# Editing a minibinder against precorrin-2 dehydrogenase

The target was precorrin-2 dehydrogenase from Halalkalibacterium halodurans.

Target sequence: MTVPVMLNVQNRSVVCVGGGEVAVRKVRSFVKEGAHMTVVSPSLHEQLRPYADNGQIVWKKKKFQPIDLADAWFVLACTNDRALNEQVAIIANKNKQLCYVADDPQSSDVTFPVVKHKGAITVALSTGGASPTLARTLLEEIVSHMPDDMDEILVFLAEARVKVKQRIADESVRRELLKKLATPAVYHQSDRYVWLEEQIKTYTETFGGNDKQ

Starting binder sequence: MRRITIIITISDDGTLRVYQSDDDDDDLFELESEDDDNTSEARLPFFGMTLRFNKDNRTLEVR

In silico complex, binder last:
Amino acid sequence: MTVPVMLNVQNRSVVCVGGGEVAVRKVRSFVKEGAHMTVVSPSLHEQLRPYADNGQIVWKKKKFQPIDLADAWFVLACTNDRALNEQVAIIANKNKQLCYVADDPQSSDVTFPVVKHKGAITVALSTGGASPTLARTLLEEIVSHMPDDMDEILVFLAEARVKVKQRIADESVRRELLKKLATPAVYHQSDRYVWLEEQIKTYTETFGGNDKQ
Amino acid sequence: MRRITIIITISDDGTLRVYQSDDDDDDLFELESEDDDNTSEARLPFFGMTLRFNKDNRTLEVR
């Protein structure tokens, strides 16, 4: 049983055992989010070579040894050798390090959902690893129902939040109005800014509102 | 622009859960769920959709 979390990897030491095709996506993902990535592998996939050349990862061109995990906060066991991946996981557990094992959720402390982006919103879906293909298909269906103009909607909501907090004193009323604004019935209106102003005026004329700017 | 993450999980027993991770503000969404023997349901008012998971055949409907 898992608890969904947002894991902050920025400036954390991460060691990936394996530099082949299995490792590519995970290494790139962690580097993108600011991890200090070391890859331990006799060879390195061509898509990871630029990262090593630019200093975005440290490549240890060697076979794995337990000492390679010494300072890791997080360990990625991403070889095509199942027995080696299991050995890495056992050592990481002994060292009390977080460990992900490719294609083995039973040996992993962390699993990764399927992820898709729509503007500034990220949608992640997990089925417990039972069917990654199903998870991707379901996620694509969900994202297809999201508005095409998501970023403009988020800008409107951010501006609305500022106005509502400035002009409405009652926190319960603020919460209810902001909840209503965050629905298609409201944010799809072409005159949504006028609608918002009318709602605020109605409240302030009825209840006095905040008397300050 | 702030990054907002919506996390959807479907457990082994077919329970559908939705989470929002917004470090600065997490009241943009109101999530409602209903679960019974045959289905699990979650409403996502921000997107104007309802997710309904059928536990028997493990299919998801987006409405």
């Amino acid at each position: 049983m898992t608890v969904p979390v947002m894991l902050n990897v920025q400036n954390r030491s991460v060691v990936c055992v394996g530099g082949g095709e299995v490792a590519v996506r995970k290494v790139r993902s962690f580097v993108k989010e600011g991890a200090h990535m070391t890859v331990v592998s006799p060879s390195l996939h061509e898509q990871l070579r630029p990262y090593a050349d630019n200093g975005q990862i440290v490549w240890k061109k060697k076979k794995f040894q337990p000492i390679d995990l010494a300072d890791a906060w997080f360990v990625l066991a991403c070889t095509n050798d199942r027995a080696l991946n299991e050995q890495v996981a056992i050592i990481a557990n002994k060292n009390k390090q977080l460990c992900y094992v490719a294609d083995d959720p039973q040996s992993s402390d962390v699993t990764f959902p399927v992820v898709k982006h729509k503007g500034a919103i990220t949608v992640a879906l997990s089925t417990g690893g039972a069917s990654p293909t199903l998870a991707r298909t379901l996620l694509e269906e969900i994202v297809s129902h999201m508005p095409d103009d998501m970023d403009e909607i988020l800008v409107f909501l951010a501006e609305a939040r500022v106005k509502v907090k400035q002009r409405i004193a009652d926190e319960s009323v603020r919460r209810e109005l902001l909840k209503k604004l965050a629905t298609p019935a409201v944010y799809h209106q072409s005159d949504r800014y006028v609608w918002l102003e009318e709602q605020i005026k109605t409240y302030t004329e009825t209840f006095g509102g905040n008397d300050k700017q | 622009m702030r990054r907002i993450t919506i996390i959807i999980t479907i457990s082994d027993d077919g329970t559908l859960r939705v989470y929002q991770s917004d470090d600065d503000d997490d009241d943009l969404f109101e999530l409602e769920s209903e679960d019974d023997d045959n289905t699990s349901e979650a409403r996502l008012p921000f997107f104007g959709m309802t997710l309904r998971f059928n536990k028997d055949n493990r299919t998801l409907e987006v409405r």

Every structure and effect on binding described here was computed rather than measured.

## 1. Ile6Val/Glu32Thr

Ile6Val/Glu32Thr was expected to make little difference, so the starting design stayed. Binder residue 6, in the first strand, made backbone hydrogen bonds with the target's Thr122 and Ala124. Valine, also β-branched and at home in a strand, preserved that pairing. Loop residue 32 had no lasting contact with the target in either form.

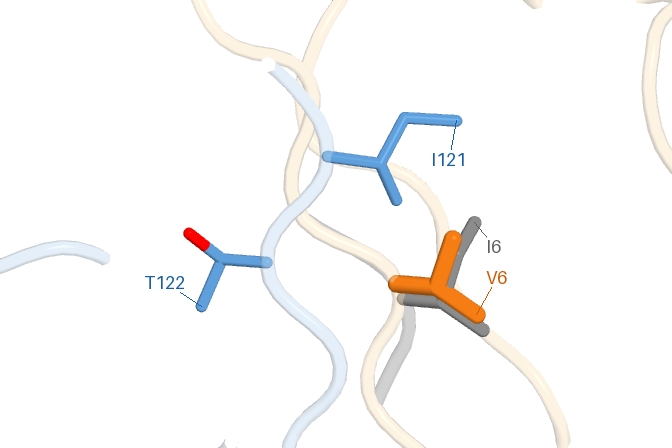
Ile6Val near the target's Ile121 and Thr122, with the old side chain in gray, the new one in orange and target residues in blue. The close-ups each come from a single predicted structure, whose polar contacts are dashed; only those that persist from model to model count as bonds in the text.

## 2. Arg2Tyr/Met49Leu/Phe53Trp

The mutant Arg2Tyr/Met49Leu/Phe53Trp was expected to help and became the best design so far. The binder's Arg2 had placed a positive charge near the target's Arg161; tyrosine removed that charge and lay against the target's helical Leu154 and Ala158. In the binder's fifth strand, Trp53 reached the target's Leu138 where phenylalanine had made no consistent contact, and Leu49 took over methionine's contact with the target's His145. Less repulsion and more nonpolar packing plausibly both contributed, although no edit was tested alone.

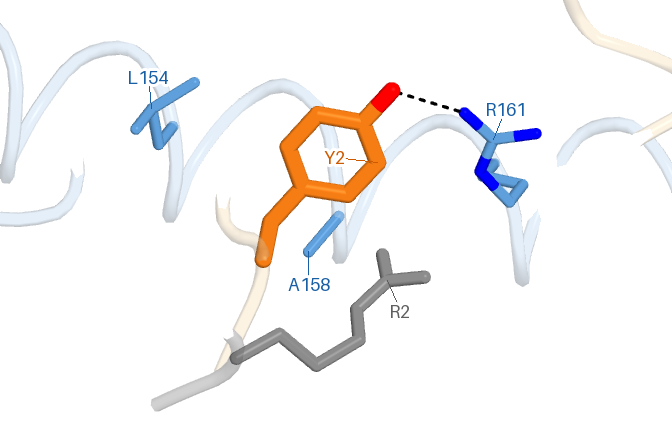
Arg2Tyr with the target's Leu154, Ala158 and Arg161.

## 3. Phe47Tyr/Leu49Ser

Phe47Tyr/Leu49Ser was expected to hurt badly and was dropped. The binder's loop residue Phe47 had nestled among the target's Ile121, Met146, Pro147 and Met150. Tyrosine kept only Pro147 of these and picked up His145, while the binder's Ser49 lost leucine's hold on that histidine. Both edits put hydroxyls where nonpolar side chains had packed, which probably suited this surface poorly.

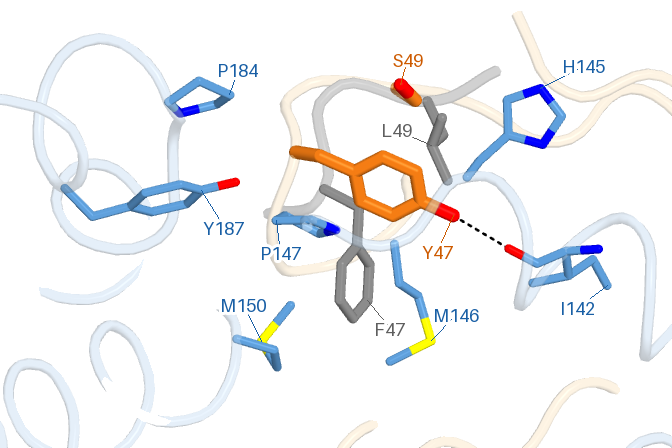
Phe47Tyr/Leu49Ser amid target residues including His145, Met146, Pro147 and Met150.

## 4. Asp26Leu

No real change was expected from Asp26Leu, and it was not kept. This binder loop position gave up a salt bridge to the target's Arg161 for glancing contact with its Leu154 and Leu157. Either the trade was even or neither interaction mattered much.

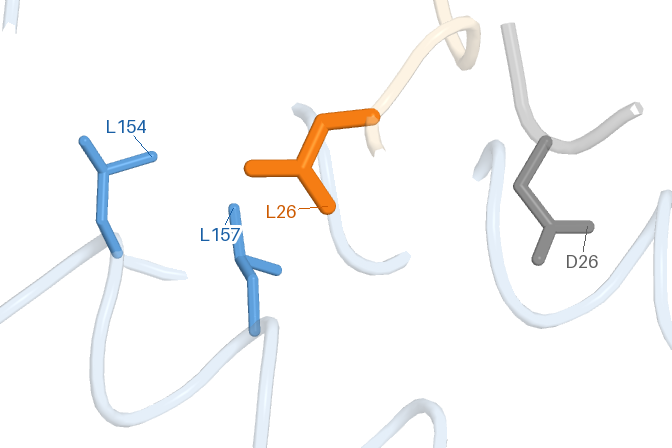
Asp26Leu near the target's Leu154 and Leu157, with the old binder superimposed on the new pose.

## 5. Arg3Pro/Leu51Ile

Together, Arg3Pro/Leu51Ile were expected to hurt, and both were discarded. Binder residue 3 only grazed the target before and after, and strand residue 51 still met the target's Ile142. However, the binder's Ile4 lost contact with the target's Leu154. Proline may have distorted the entry to the first strand, or isoleucine's branching may have fitted less well; this mutant could not separate the two.

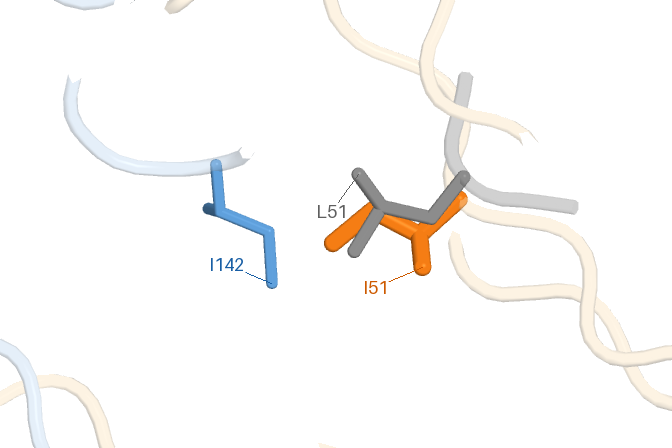
Leu51Ile beside the target's Ile142.

## 6. Phe29Glu

On its own, Phe29Glu was expected to help, and it was carried forward. Phenylalanine in this binder loop had found no regular partner, whereas glutamate formed a salt bridge with the target's Lys179. Packing also shifted elsewhere: the binder's Ile6 gained the target's Val123, for example, while its Ile10 lost the target's Thr127. The new charge pair seemed the most direct explanation.

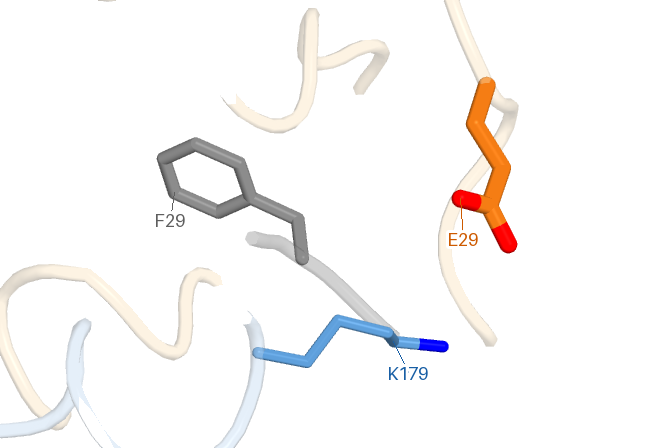
Phe29Glu and the target's Lys179, with the old binder overlaid on the new pose.

## 7. Leu51Arg

Leu51Arg was expected to hurt severely, so leucine stayed. From the binder's fifth strand, arginine still touched the target's Ile142 and even added a salt bridge to its Glu141 and a hydrogen bond to its His145. Meanwhile, the binder's Ile4 and Phe46 came away from the target's Ile121, and Phe46 also left the target's Met150. The polar bonds apparently could not repay the lost packing and the cost of bringing a charge into a nonpolar patch.

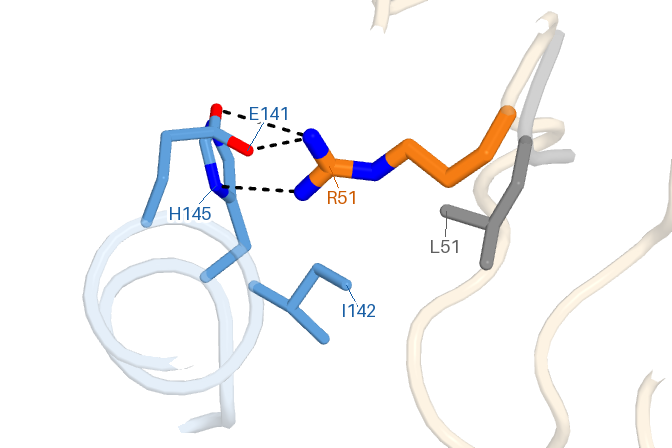
Leu51Arg with the target's Glu141, Ile142 and His145.

## 8. Glu29Asp/Phe46Leu

The loop edits Glu29Asp/Phe46Leu were expected to help, making this the best design so far. The shorter acid at binder position 29 switched its salt bridge from the target's Lys179 to Arg175. Leu46 gave up phenylalanine's contacts with the target's Ile121 and Leu157 but kept those with Met150 and Ala182, along with the backbone hydrogen bond to Tyr187. The target's Arg161 also gained packing from the binder's Tyr2 and a salt bridge from its Asp22. The binder may have settled more comfortably overall, though neither edit could be credited separately.

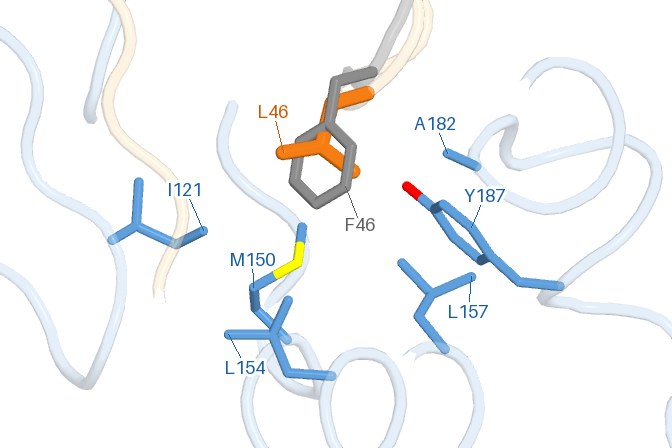
Phe46Leu among target residues including Ile121, Met150, Leu157, Ala182 and Tyr187.

## 9. Leu28Phe/Leu46Tyr/Leu60Gly

Leu28Phe/Leu46Tyr/Leu60Gly was expected to hurt greatly and was set aside. Leu60, in the binder's sixth strand, had covered the target's Leu138 and Ile142, whereas glycine scarcely reached Leu138. In the binder's loops, Tyr46 lost the target's Met150, and residue 28 moved from the target's Pro4 to Val5 and Met6. Glycine, which removes packing and favors strands poorly, was a natural suspect, but the other edits may have shared the blame.

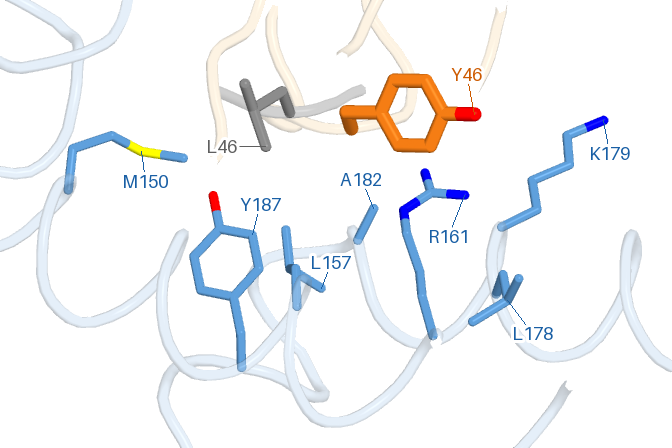
Leu46Tyr with nearby target residues, including Met150, Ala182 and Tyr187.

## 10. Arg3Glu/Pro45Asp/Leu60Phe

The combination Arg3Glu/Pro45Asp/Leu60Phe was expected to hurt and went no further. On the binder, Glu3 still rested on the target's Ala120, and Asp45, like proline, only skimmed the surface. Phe60 retained the target's Leu138 and Ile142, but the binder's Trp53 lost its contact with Leu138. The larger ring might have crowded out the tryptophan, although the added acids could also have mattered.

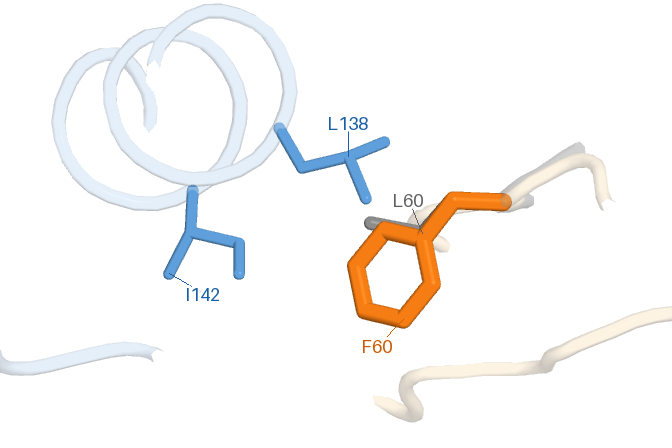
Leu60Phe beside the target's Leu138 and Ile142.

## 11. Ile6Leu/Asp12Tyr/Trp53Ile

Ile6Leu/Asp12Tyr/Trp53Ile was expected to hurt, leaving the best design so far in place. The binder's Leu6 preserved the strand pairing and the contact with the target's Val123, while loop residue 12 lost only a faint touch on the target's Thr127. The clearest local loss was at binder position 53, where isoleucine fell short of the target's Leu138. That suggested a need for reach there, without isolating it.

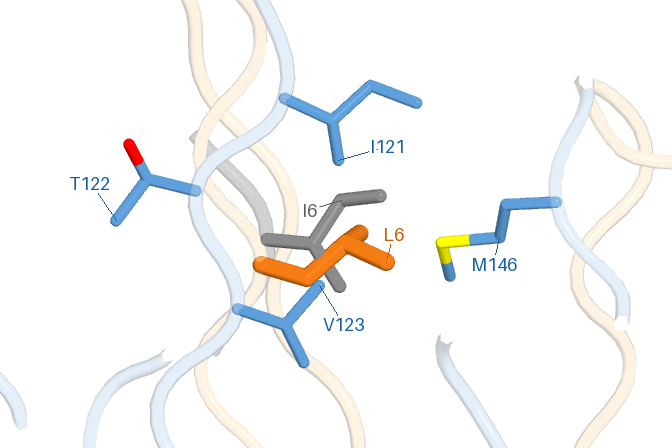
Ile6Leu with the target's Ile121, Thr122, Val123 and Met146.

## 12. Arg58Gln

Arg58Gln was expected neither to help nor to hurt, and arginine stayed. This side chain in the binder's sixth strand had merely brushed the target's Leu134, so glutamine's lack of contact probably cost little.

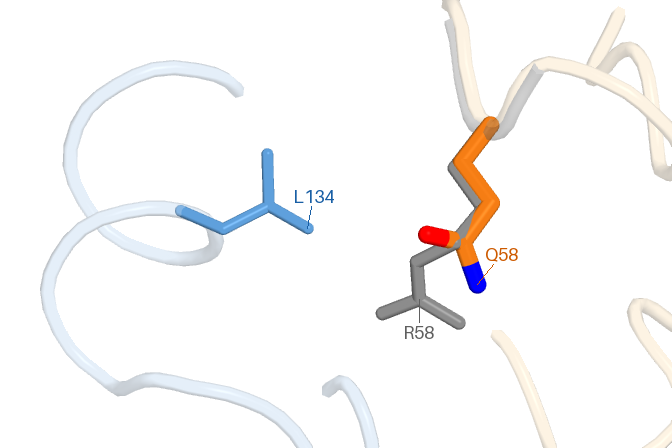
Arg58Gln near the target's Leu134.

## 13. Val62Ile

With Val62Ile, binding was expected to stay about the same, and the edit was not adopted. Valine in the binder's sixth strand already lay against the target's Glu141 and His145. Isoleucine's extra carbon also reached the target's Ile142, but other binder side chains already covered that residue, perhaps leaving little to gain.

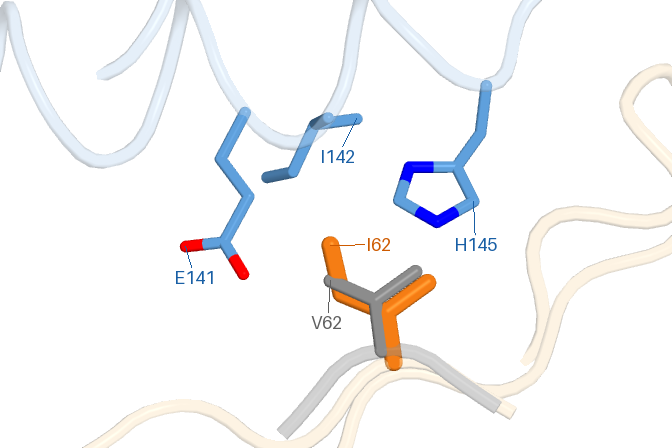
Val62Ile alongside the target's Glu141, Ile142 and His145.

## 14. Arg52Thr/Thr59Ser

Little effect was expected from Arg52Thr/Thr59Ser, and neither edit was retained. These positions in the binder's fifth and sixth strands made no persistent target contact before or after, consistent with their facing away from the interface.

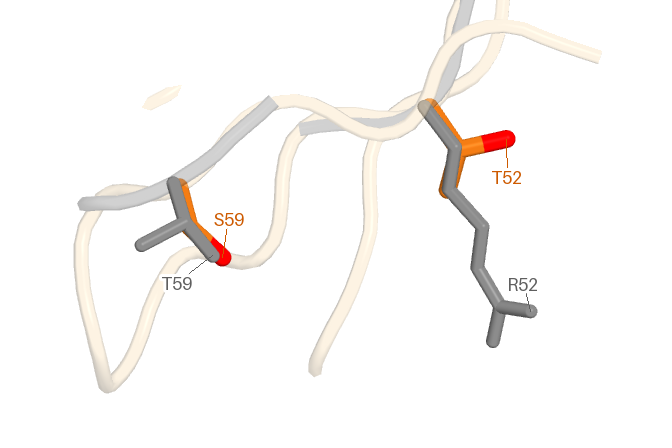
Arg52Thr/Thr59Ser, with no target residue near enough to be drawn.

## 15. Leu46Pro

The single edit Leu46Pro was expected to hurt a great deal and was rejected. The binder loop kept its backbone hydrogen bond to the target's Tyr187 but no longer packed against the target's Met150 and Ala182. Farther away, the binder's Tyr2 lost the target's Leu157 and Arg161, and its Ile4 lost the target's Ile121. Proline's short, rigid ring probably both underfilled the site and changed how the binder sat.

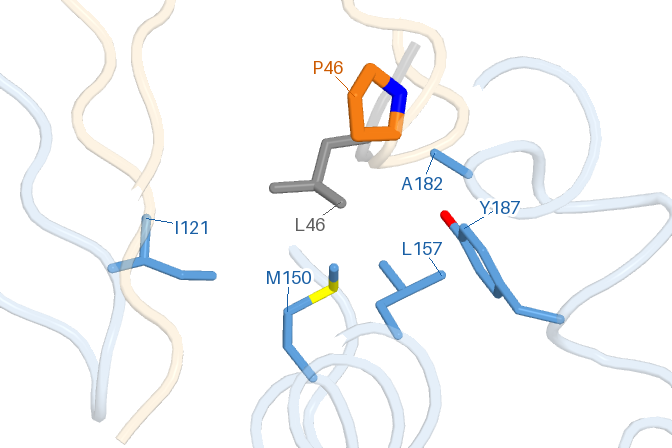
Leu46Pro with the target's Ile121, Met150, Leu157, Ala182 and Tyr187.

## 16. Asp12Glu

Asp12Glu was expected to be roughly neutral, so aspartate remained. This binder loop residue went from a marginal contact with the target's Thr127 to no stable contact, suggesting that it lay at the fringe of the site.

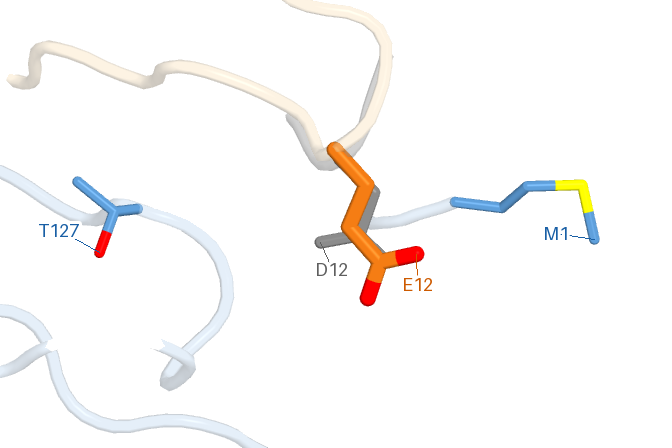
Asp12Glu near the target's Met1 and Thr127.

## 17. Ile4Asp/Val62His

As a pair, Ile4Asp/Val62His were expected to hurt and were not kept. Asp4 maintained the binder's backbone pairing with the target's Ala120 and Thr122 but lost isoleucine's packing against the target's Ile121 and Leu154. The binder's nearby Tyr2 also lost contacts. At binder position 62, histidine kept valine's contacts with the target's Glu141 and His145 and added hydrogen bonds to them. A charge in the nonpolar site at position 4 was the likelier cause, though it was not tested alone.

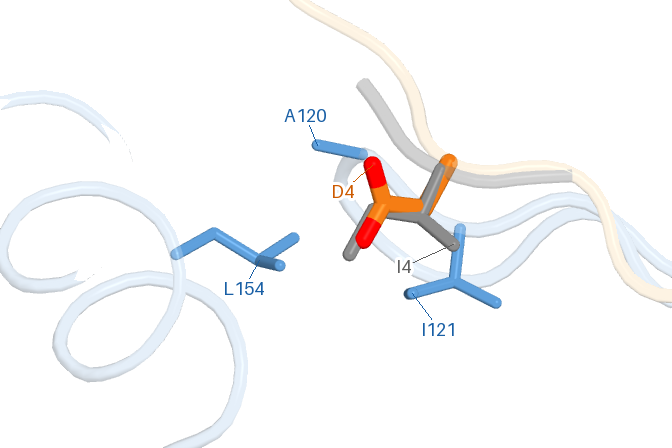
Ile4Asp with the target's Ala120, Ile121 and Leu154.

## The final design and what the target wants

The best design overall was mutant 8, which differed from the start by Arg2Tyr/Phe29Asp/Phe46Leu/Met49Leu/Phe53Trp. Together these edits were expected to help greatly, and the interface was predicted with confidence.

Final binder sequence: MYRITIIITISDDGTLRVYQSDDDDDDLDELESEDDDNTSEARLPLFGLTLRWNKDNRTLEVR

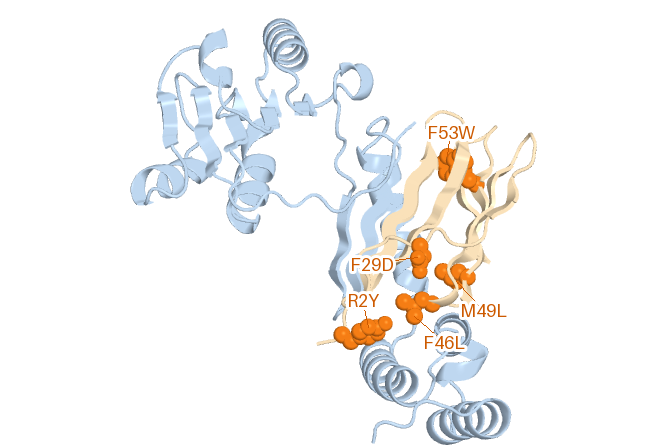
The whole final complex, with the target in pale blue, the binder in pale orange and side chains that differ from the start as orange spheres.

The predictions favored a binder whose first strand, through Ile4, Ile6, Ile8 and Ile10, paired backbone to backbone with the target from Ala120 to Ser126 and offered nonpolar side chains. Beside it, the binder's Leu49, Leu51, Trp53, Leu60 and Val62 formed a hydrophobic face against the target helix bearing Leu138, Ile142 and His145. Binder loop positions 46 and 47 did best as leucine and phenylalanine around the target's Met150. Near the target's basic Arg161, Arg175 and Lys179, the favored designs had an uncharged aromatic residue at binder position 2 and an acid at 29.

The predictions argued most clearly against arginine at binder position 51 and proline at 46. With less certainty, because the edits came in groups, they disfavored more polar side chains at 4, 47 and 49, a smaller one at 53, and either glycine or phenylalanine at 60. Extra hydrogen bonds or salt bridges did not rescue predicted binding in mutants that put a charge into the nonpolar heart of the interface.